Q: What are the starting sequences, and how does the binder sit?

A: The target is a DUF2750 domain-containing protein from Alteromonadaceae: MTNKNDVIAQSDPQSRYLFFMQSAVDHQEIWILNDSDGCVMFNTDDEDCVPVWPSQEHAQAWAVDEWQDCEAKSIELKVWLERWTRGLEGDELAVVVFPNIEQEGYVMDPEELDAALRKKMNKQQSR

The starting nanobody, numbered sequentially rather than by an antibody scheme, is: QVQLQESGGGLVQPGGSLRLSCAASGTFSGSNYLGWYRQAPGKERELVASIFMFKSTEYAESVEGRFTISRDNVKNTLYLQMNSLKPEDTAMYYCRDEDADSWGQGTQVTVSS

The predicted pose of the binder on its target:
């Protein structure tokens, strides 16, 4: 069965990225997946990535199989920009934005995502 | 639900050392960003040290090289090792879970001759 969230989750990476950016600014939050050890990461061939999602529902949908004990967790956008960007840079982690079930999505350095979010926020405020 | 409790404060002479501990009633391991703050009388609460996920740490310039933050996810405890203490380090020290926006009750550190 397909609903609005299922449609966007199945779209191409650029569409998911744009949806994520709009949602993060609109709701002032970013969603991650946490387990008992903290933030869940995807290990790729090139680098470790922290997956982020636009909503609780999109993140929580991943809590199946090997991630069944994980829980979606929101991070306030202000906290992300003030703390998480620097932390991710310091731990040399990338971000994968709104990955699909095959773990595909835009992979960004934390500073690139930070700049994009700030630009999106400023554009909305100046109106 | 996570409750935080600091310990290890006390009275110490300049040049001395103390190790602060912060225990959680739940689990720290689900927390990605933890920190120590301090507040001296008449001053604003300030960040002393923070630790993110694995290794990324940040220190106030005034404590760099003297203080070391660490976490032990097995013991569910956050630490602050304070060496070469100075009178200006005198303050109430607080543990904070940044993700949960939770604070401990504080432990007093007093450095005086």
């Amino acid at each position: 069965m397909t609903n609005k969230n299922d449609v966007i989750a199945q779209s191409d990476p650029q569409s998911r990225y744009l949806f994520f950016m709009q949602s993060a600014v609109d709701h002032q939050e970013i969603w991650i997946l946490n387990d008992s050890d903290g933030c869940v990461m995807f290990n790729t061939d090139d680098e470790d990535c922290v997956p982020v999602w636009p909503s609780q529902e999109h993140a929580q949908a991943w809590a199946v199989d090997e991630w069944q004990d994980c829980e979606a967790k929101s991070i306030e956008l202000k906290v992300w920009l003030e703390r998480w960007t620097r932390g991710l840079e310091g731990d040399e982690l990338a971000v994968v934005v709104f990955p699909n079930i095959e773990q595909e999505g835009y992979v960004m350095d934390p500073e690139e995502l930070d700049a994009a979010l700030r630009k999106k926020m400023n554009k909305q405020q100046s109106r | 639900q996570v409750q935080l409790q600091e310990s290890g404060g006390g009275l110490v002479q300049p040049g001395g050392s103390l190790r602060l501990s912060c225990a959680a009633s739940g689990t720290f391991s689900g927390s990605n960003y933890l920190g120590w703050y301090r507040q001296a009388p008449g001053k604003e609460r300030e960040l002393v040290a923070s630790i993110f996920m694995f290794k990324s740490t940040e220190y106030a310039e005034s404590v760099e090289g003297r203080f070391t933050i660490s976490r032990d996810n097995v013991k569910n405890t956050l630490y602050l090792q304070m060496n070469s203490l100075k009178p200006e380090d005198t303050a109430m020290y607080y543990c904070r879970d940044e993700d949960a926006d939770s604070w401990g009750q504080g432990t007093q550190v007093t450095v005086s001759s």

Its CDR1 loop lies along target residues Asn34 to Cys39, CDR2 covers the helix around Trp84, and CDR3 forms salt bridges with Lys73 and Arg83. All structures and binding effects here are computed from modelled complexes, not measured. Each mutant is compared with the template, the best design so far. Replacements are always in the binder, and their contact partners in the target.

Q: What does Ser56Arg do in CDR2?

A: It is predicted to weaken binding. Serine lies against target Gly90, with a backbone hydrogen bond to Asp91. The mutant has no reliable placement, perhaps because a long, positive side chain is unwelcome near Arg86.

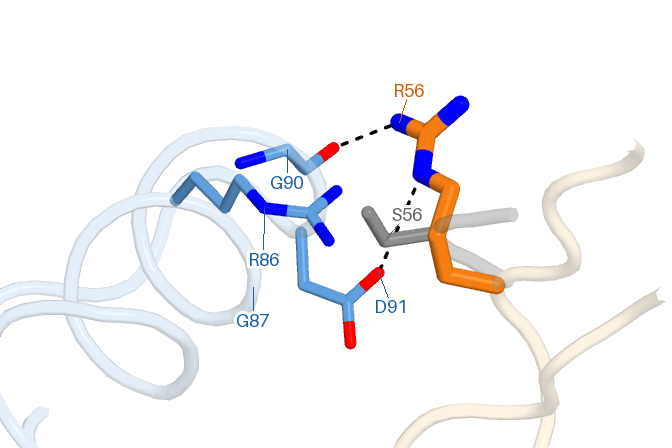
Ser56Arg near target Arg86, Gly90 and Asp91, with the old side chain gray, the new one orange and target residues blue. Dashes in these pictures mark polar contacts in a single prediction; the text goes by what most predictions agree on, which may be fewer bonds.

Q: And Tyr33Lys in CDR1?

A: The modelled interface deteriorates sharply. Tyrosine rests against target Arg83, so lysine may bring like charges together, though the complex is too uncertain to show this.

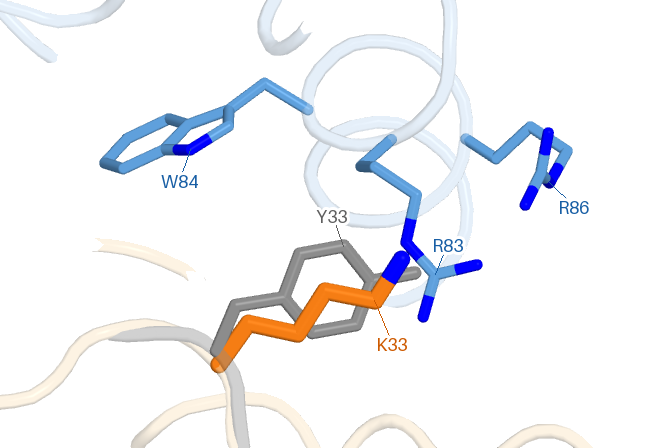
Tyr33Lys laid onto the earlier design's pose, near target Arg83, Trp84 and Arg86.

Q: What about Gly30Ser in CDR1 with Phe52Leu in CDR2?

A: The predicted effect is strongly negative, with no dependable binding position. In the template, Gly30 hydrogen-bonds through its backbone to target Asn34 and Lys73, while Phe52 covers Trp84, Gly87 and Leu88. Leucine may fit that patch poorly, but either replacement could be responsible.

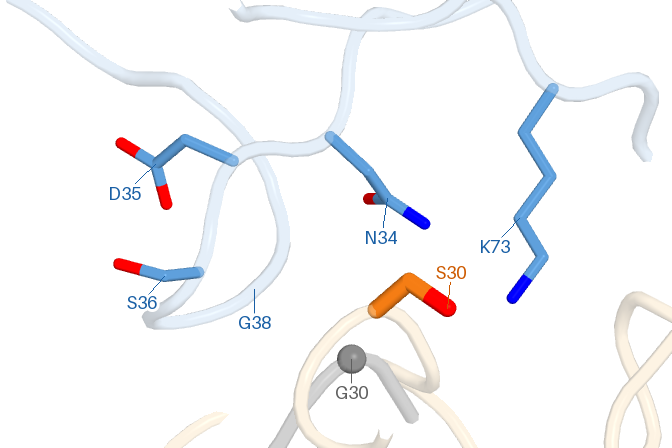
Gly30Ser near target Asn34, Ser36 and Lys73.

Q: How does the CDR2 pair Lys55Arg and Glu58Lys fare?

A: Predicted binding weakens greatly, and the arrangement becomes uncertain. Lys55 originally touches target Asp91, and Glu58 forms a salt bridge with Arg86. Reversing that glutamate's charge is a plausible cause, though it is not isolated.

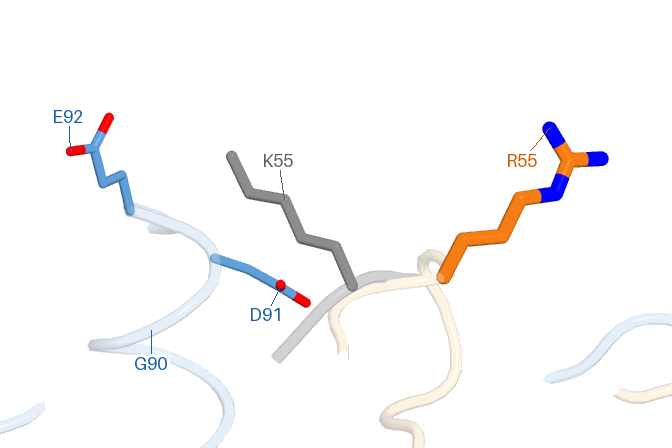
Lys55Arg near target Gly90, Asp91 and Glu92.

Q: What if Gly30Ala, Phe52Leu and Lys55Arg are combined?

A: The modelled interface deteriorates badly. No credible complex shows what becomes of the contacts with target Asn34, Trp84 or Asp91. Both mutants containing Leu52 fare poorly, but so do both containing Arg55.

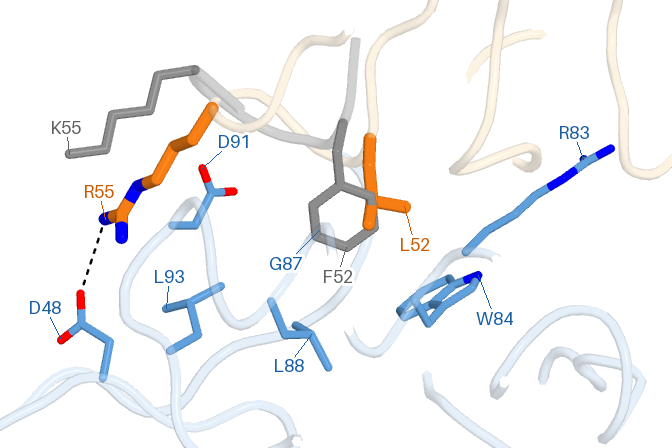
Phe52Leu and Lys55Arg near target Trp84, Leu88 and Asp91.

Q: What comes of Asn32Gln in CDR1 with Ala100Glu in CDR3?

A: The pair is predicted to strengthen binding and becomes the template. Glutamine keeps the contacts with target Asn34 and Trp84, leaves Gly38 and Cys39, and adds a hydrogen bond to Lys73. Binder Met53 also gains a backbone bond to Asp91. Glutamine's longer reach may help, but Glu100 could contribute despite making no lasting contact.

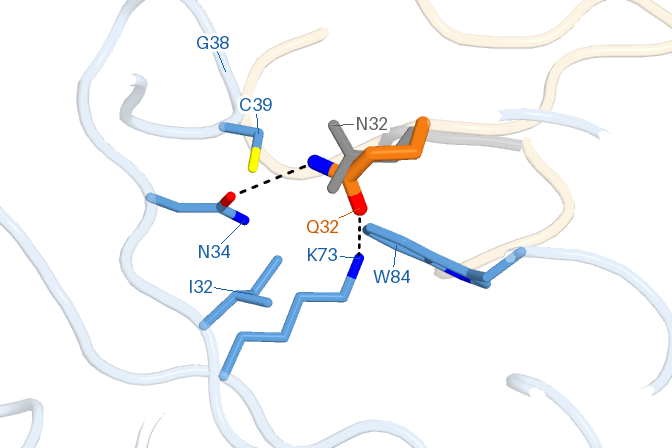
Asn32Gln near target Asn34, Lys73 and Trp84.

Q: And Gly30Asn and Tyr33Leu with Phe54Arg in CDR2?

A: Their predicted effect is strongly negative. Asn30 adds a backbone bond to target Asn34, but Leu33 cannot keep tyrosine's hydrogen bond to the Arg83 backbone. Arg54 trades packing against Met41, Asp91 and Leu93 for a salt bridge with Asp48. The losses may outweigh the gains here.

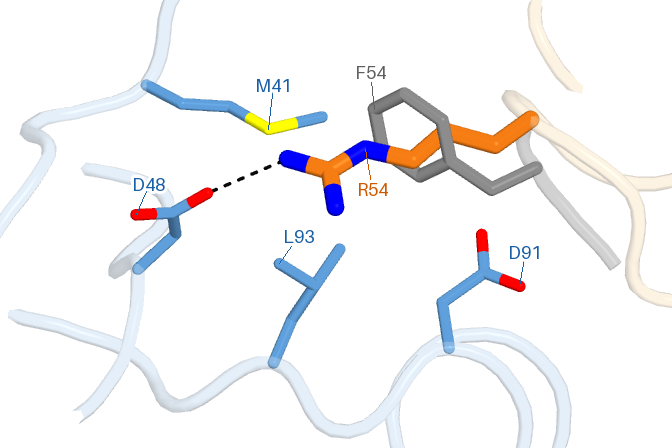
Phe54Arg near target Met41, Asp48 and Leu93.

Q: What does Ser56His do?

A: The modelled interface improves, and histidine is carried forward. It keeps serine's contacts with target Gly87, Gly90 and Asp91 while also reaching Arg86. A flat, mostly neutral ring probably suits this glycine-rich surface better than the charged arginine does.

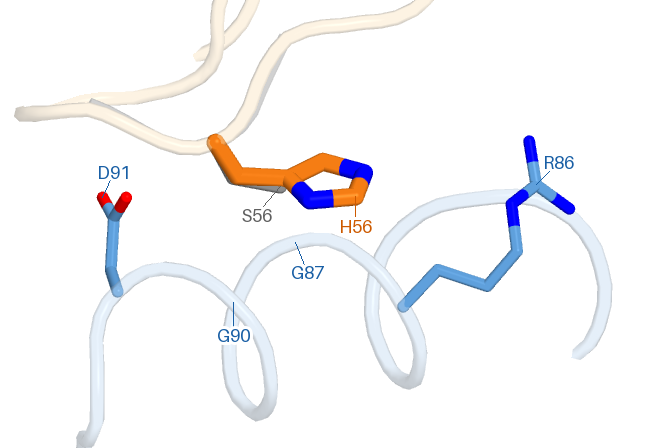
Ser56His near target Arg86, Gly87, Gly90 and Asp91.

Q: What about Glu58Arg with the CDR3 replacements Glu98Gln and Asp99Ser?

A: They are predicted to weaken binding severely, leaving no trustworthy placement. In the template, Glu58 pairs with target Arg83 and Arg86, Glu98 with Arg83, and Asp99 with Lys73. Removing these acids together probably spoils the match to a positive surface.

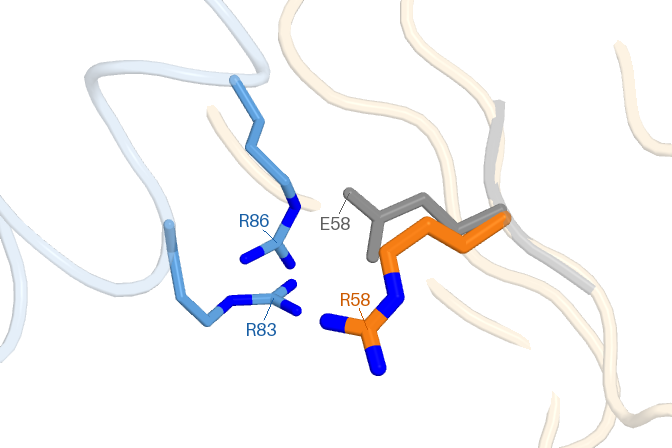
Glu58Arg laid onto the earlier design's pose, near target Arg83 and Arg86.

Q: How do Thr27Ser and Ser29Lys fare in CDR1?

A: Predicted binding is essentially unchanged, so the template stays. Ser27 preserves threonine's hydrogen bond to the backbone of target Ser36. Ser29 has no persistent partner in this template, and lysine only grazes Asn34.

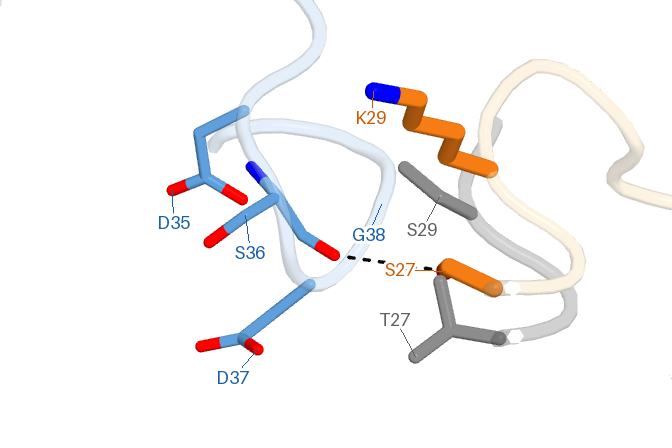
Thr27Ser and Ser29Lys near target Asp35, Ser36 and Asp37.

Q: And Ser29Ala with Gly30Gln?

A: The predicted effect is positive, and both enter the template. Alanine settles against target Asp37. Gln30 retains the backbone bond to Lys73, adds one to Asn34, and bonds to the backbone of Asp35. Together they seem to seat CDR1 better, although binder Thr27 loses its bond to Ser36.

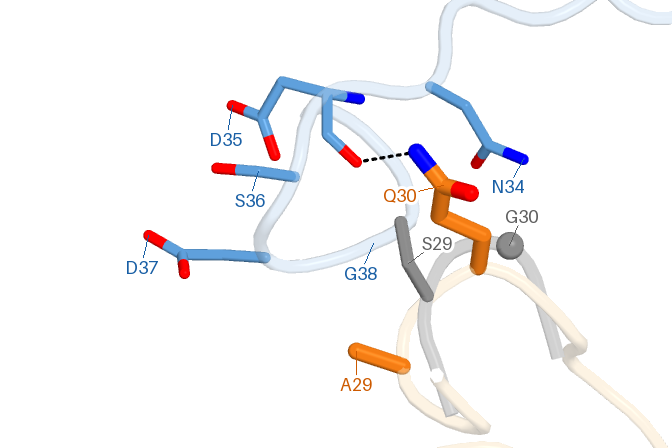
Ser29Ala and Gly30Gln near target Asn34, Asp35 and Asp37.

Q: What do Tyr33Leu and Phe54Arg do on this template?

A: The modelled interface deteriorates markedly. Leucine still touches target Arg83 but lacks tyrosine's hydrogen bonds to the Arg83 and Gly87 backbones. Arginine gains the Asp48 salt bridge and loses Leu93. Neighbouring binder residues Phe52, Met53 and Lys55 also lose contacts with Asp91 or Glu92, suggesting a less snug CDR2.

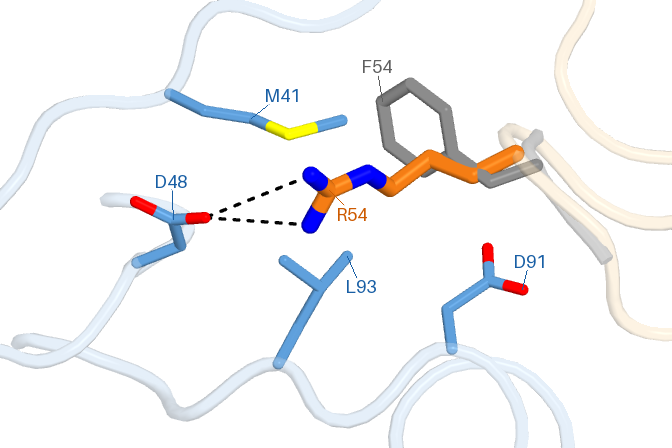
Phe54Arg near target Met41, Asp48, Asp91 and Leu93.

Q: What about Thr27Glu with Tyr33Gln?

A: Binding is predicted to weaken greatly, and the model finds no convincing arrangement. Thr27 only brushes target Ser36, whereas Tyr33 engages Arg83 and Gly87. Losing tyrosine may matter more, but glutamate also adds negative charge near an acidic target loop.

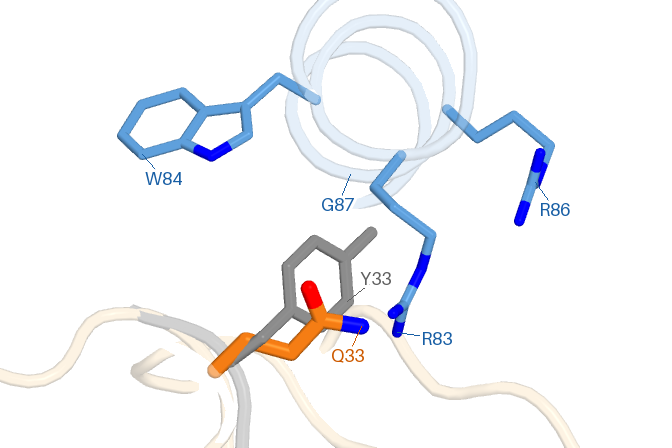
Tyr33Gln laid onto the earlier design's pose, near target Arg83, Trp84 and Gly87.

Q: What if Ser31Ile in CDR1 accompanies Tyr33Leu and Phe54Arg?

A: The modelled interface improves, and all three join the template. Leu33 again keeps only its packing against target Arg83. Arg54 now bridges to Asp48 while retaining Leu93, and the neighbouring CDR2 contacts survive. Ile31 is the only difference from the previous Leu33 and Arg54 mutant, yet like serine it hardly reaches Lys73. Its contacts do not explain the reversal; it may alter the loop's shape.

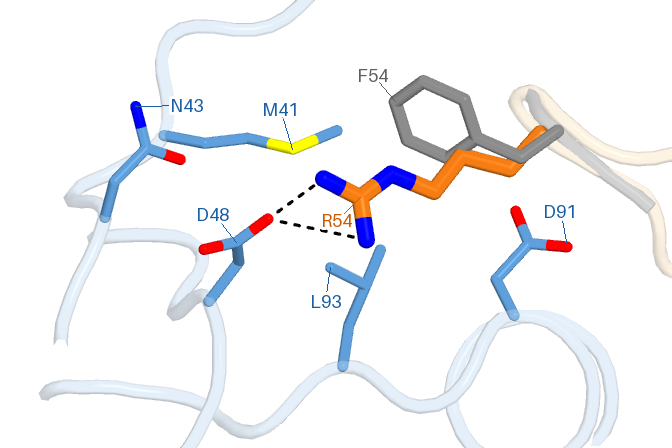
Phe54Arg near target Met41, Asp48, Asp91 and Leu93.

Q: How do Gln30Trp, Gln32Thr and Met53Phe fare?

A: The predicted effect is heavily negative. Trp30 reaches target Glu71 but loses the hydrogen bonds to Asn34 and Asp35. The shorter Thr32 keeps Trp84 but gives up Asn34, Cys39 and Lys73. Phe53 retains methionine's contacts and adds Gly38. The extra packing apparently cannot make up for the lost polar network.

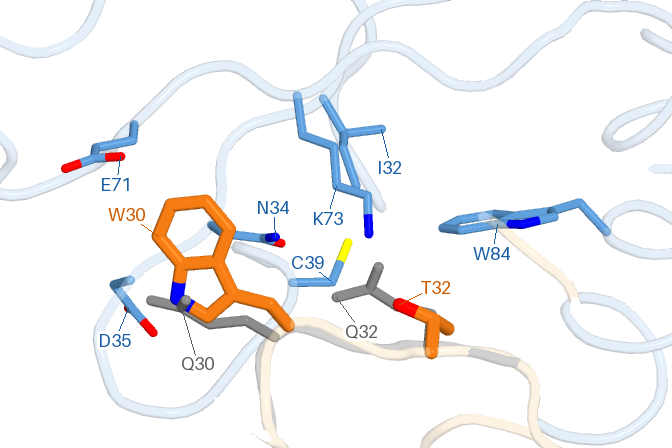
Gln30Trp and Gln32Thr near target Asn34, Asp35, Lys73 and Trp84.

Q: What does Phe52Trp do?

A: It is predicted to weaken binding substantially. Phenylalanine lies against target Trp84, Gly87, Leu88 and Asp91, whereas tryptophan meets only Arg83 and Gly87. The larger ring probably cannot fit the same spot.

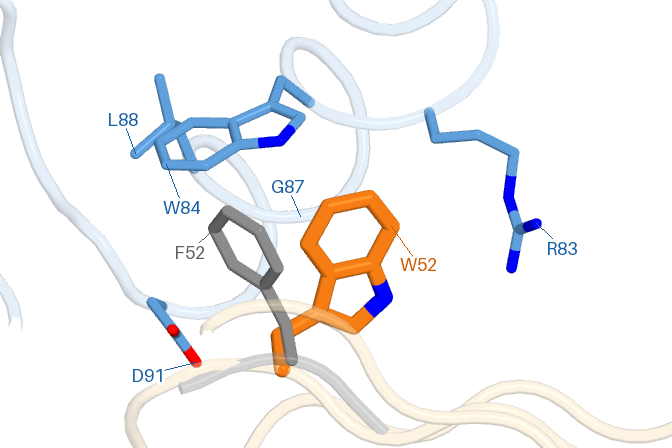
Phe52Trp near target Arg83, Trp84, Gly87 and Leu88.

Q: And Gln32Val, Phe52Gln and Asp99Gln together?

A: The modelled interface deteriorates sharply, with no well-defined complex. The replacements remove the amide bonding to target Asn34 and Lys73, the ring against Trp84, and the charge paired with Lys73. Their separate effects cannot be told apart.

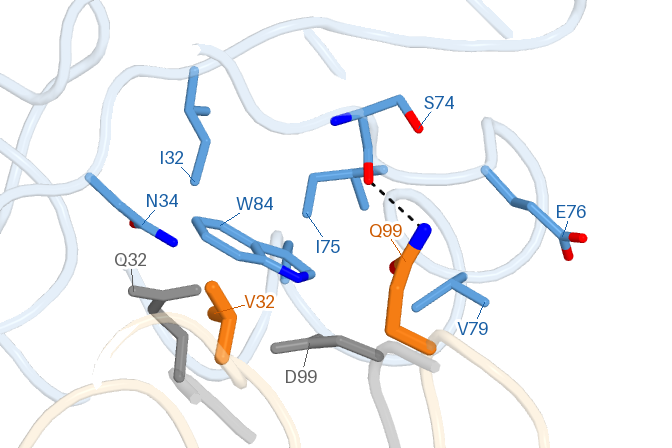
Gln32Val and Asp99Gln near target Asn34, Ile75 and Trp84.

Q: What about Phe52His?

A: Predicted binding weakens greatly. Histidine still meets target Trp84, Gly87 and Leu88 but loses Asp91, as does the backbone hydrogen bond from binder Met53. A smaller, more polar ring seems a poor match for this hydrophobic patch.

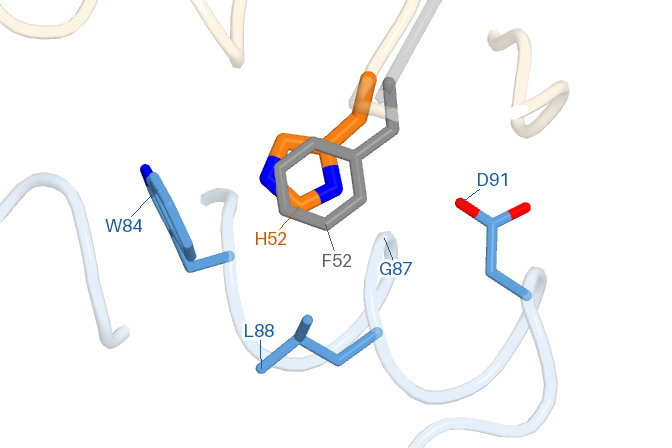
Phe52His near target Trp84, Leu88 and Asp91.

Q: What does Ala29Pro do?

A: The predicted effect is neutral, and alanine stays. Proline rests against target Asp37 just as alanine does, so the loop appears to tolerate its rigidity without benefiting.

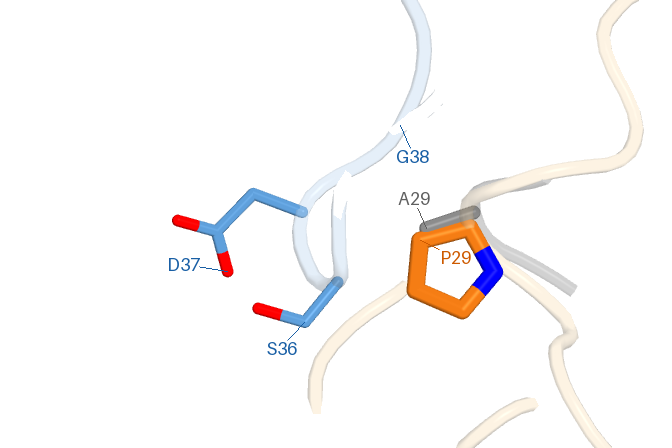
Ala29Pro near target Ser36, Asp37 and Gly38.

Q: Which design is best overall?

A: It carries Ser29Ala, Gly30Gln, Ser31Ile, Asn32Gln, Tyr33Leu, Phe54Arg, Ser56His and Ala100Glu, and its modelled interface is confident and far better than the starting one: QVQLQESGGGLVQPGGSLRLSCAASGTFAQIQLLGWYRQAPGKERELVASIFMRKHTEYAESVEGRFTISRDNVKNTLYLQMNSLKPEDTAMYYCRDEDEDSWGQGTQVTVSS

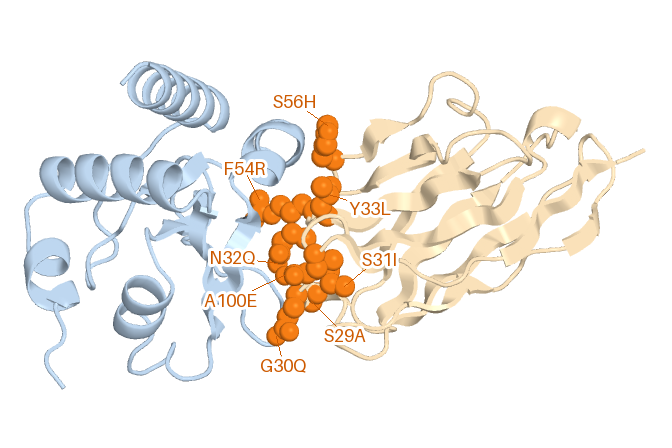
The final complex, with the target pale blue, the binder pale orange and side chains that differ from the start as orange spheres.

Q: What does this target want from a binder?

A: The predictions favor phenylalanine at binder position 52, against target Trp84 and Leu88, and glutamines at 30 and 32, hydrogen-bonding around Asn34 and Lys73. They favor acids at 58, 98 and 99, facing Arg86, Arg83 and Lys73, though these are changed only in combinations. Binder residues 53 to 56 hold Asp91 through backbone hydrogen bonds, with histidine preferred at 56 and Lys55 pairing with Glu92. Leu33 and Arg54 are favored only alongside Ile31, while position 29 is comparatively tolerant.

The predictions argue against larger or more polar rings at 52, lysine at 33, arginine at 56 and stripping away the acids. They also caution against counting on a new salt bridge when the surrounding contacts are lost.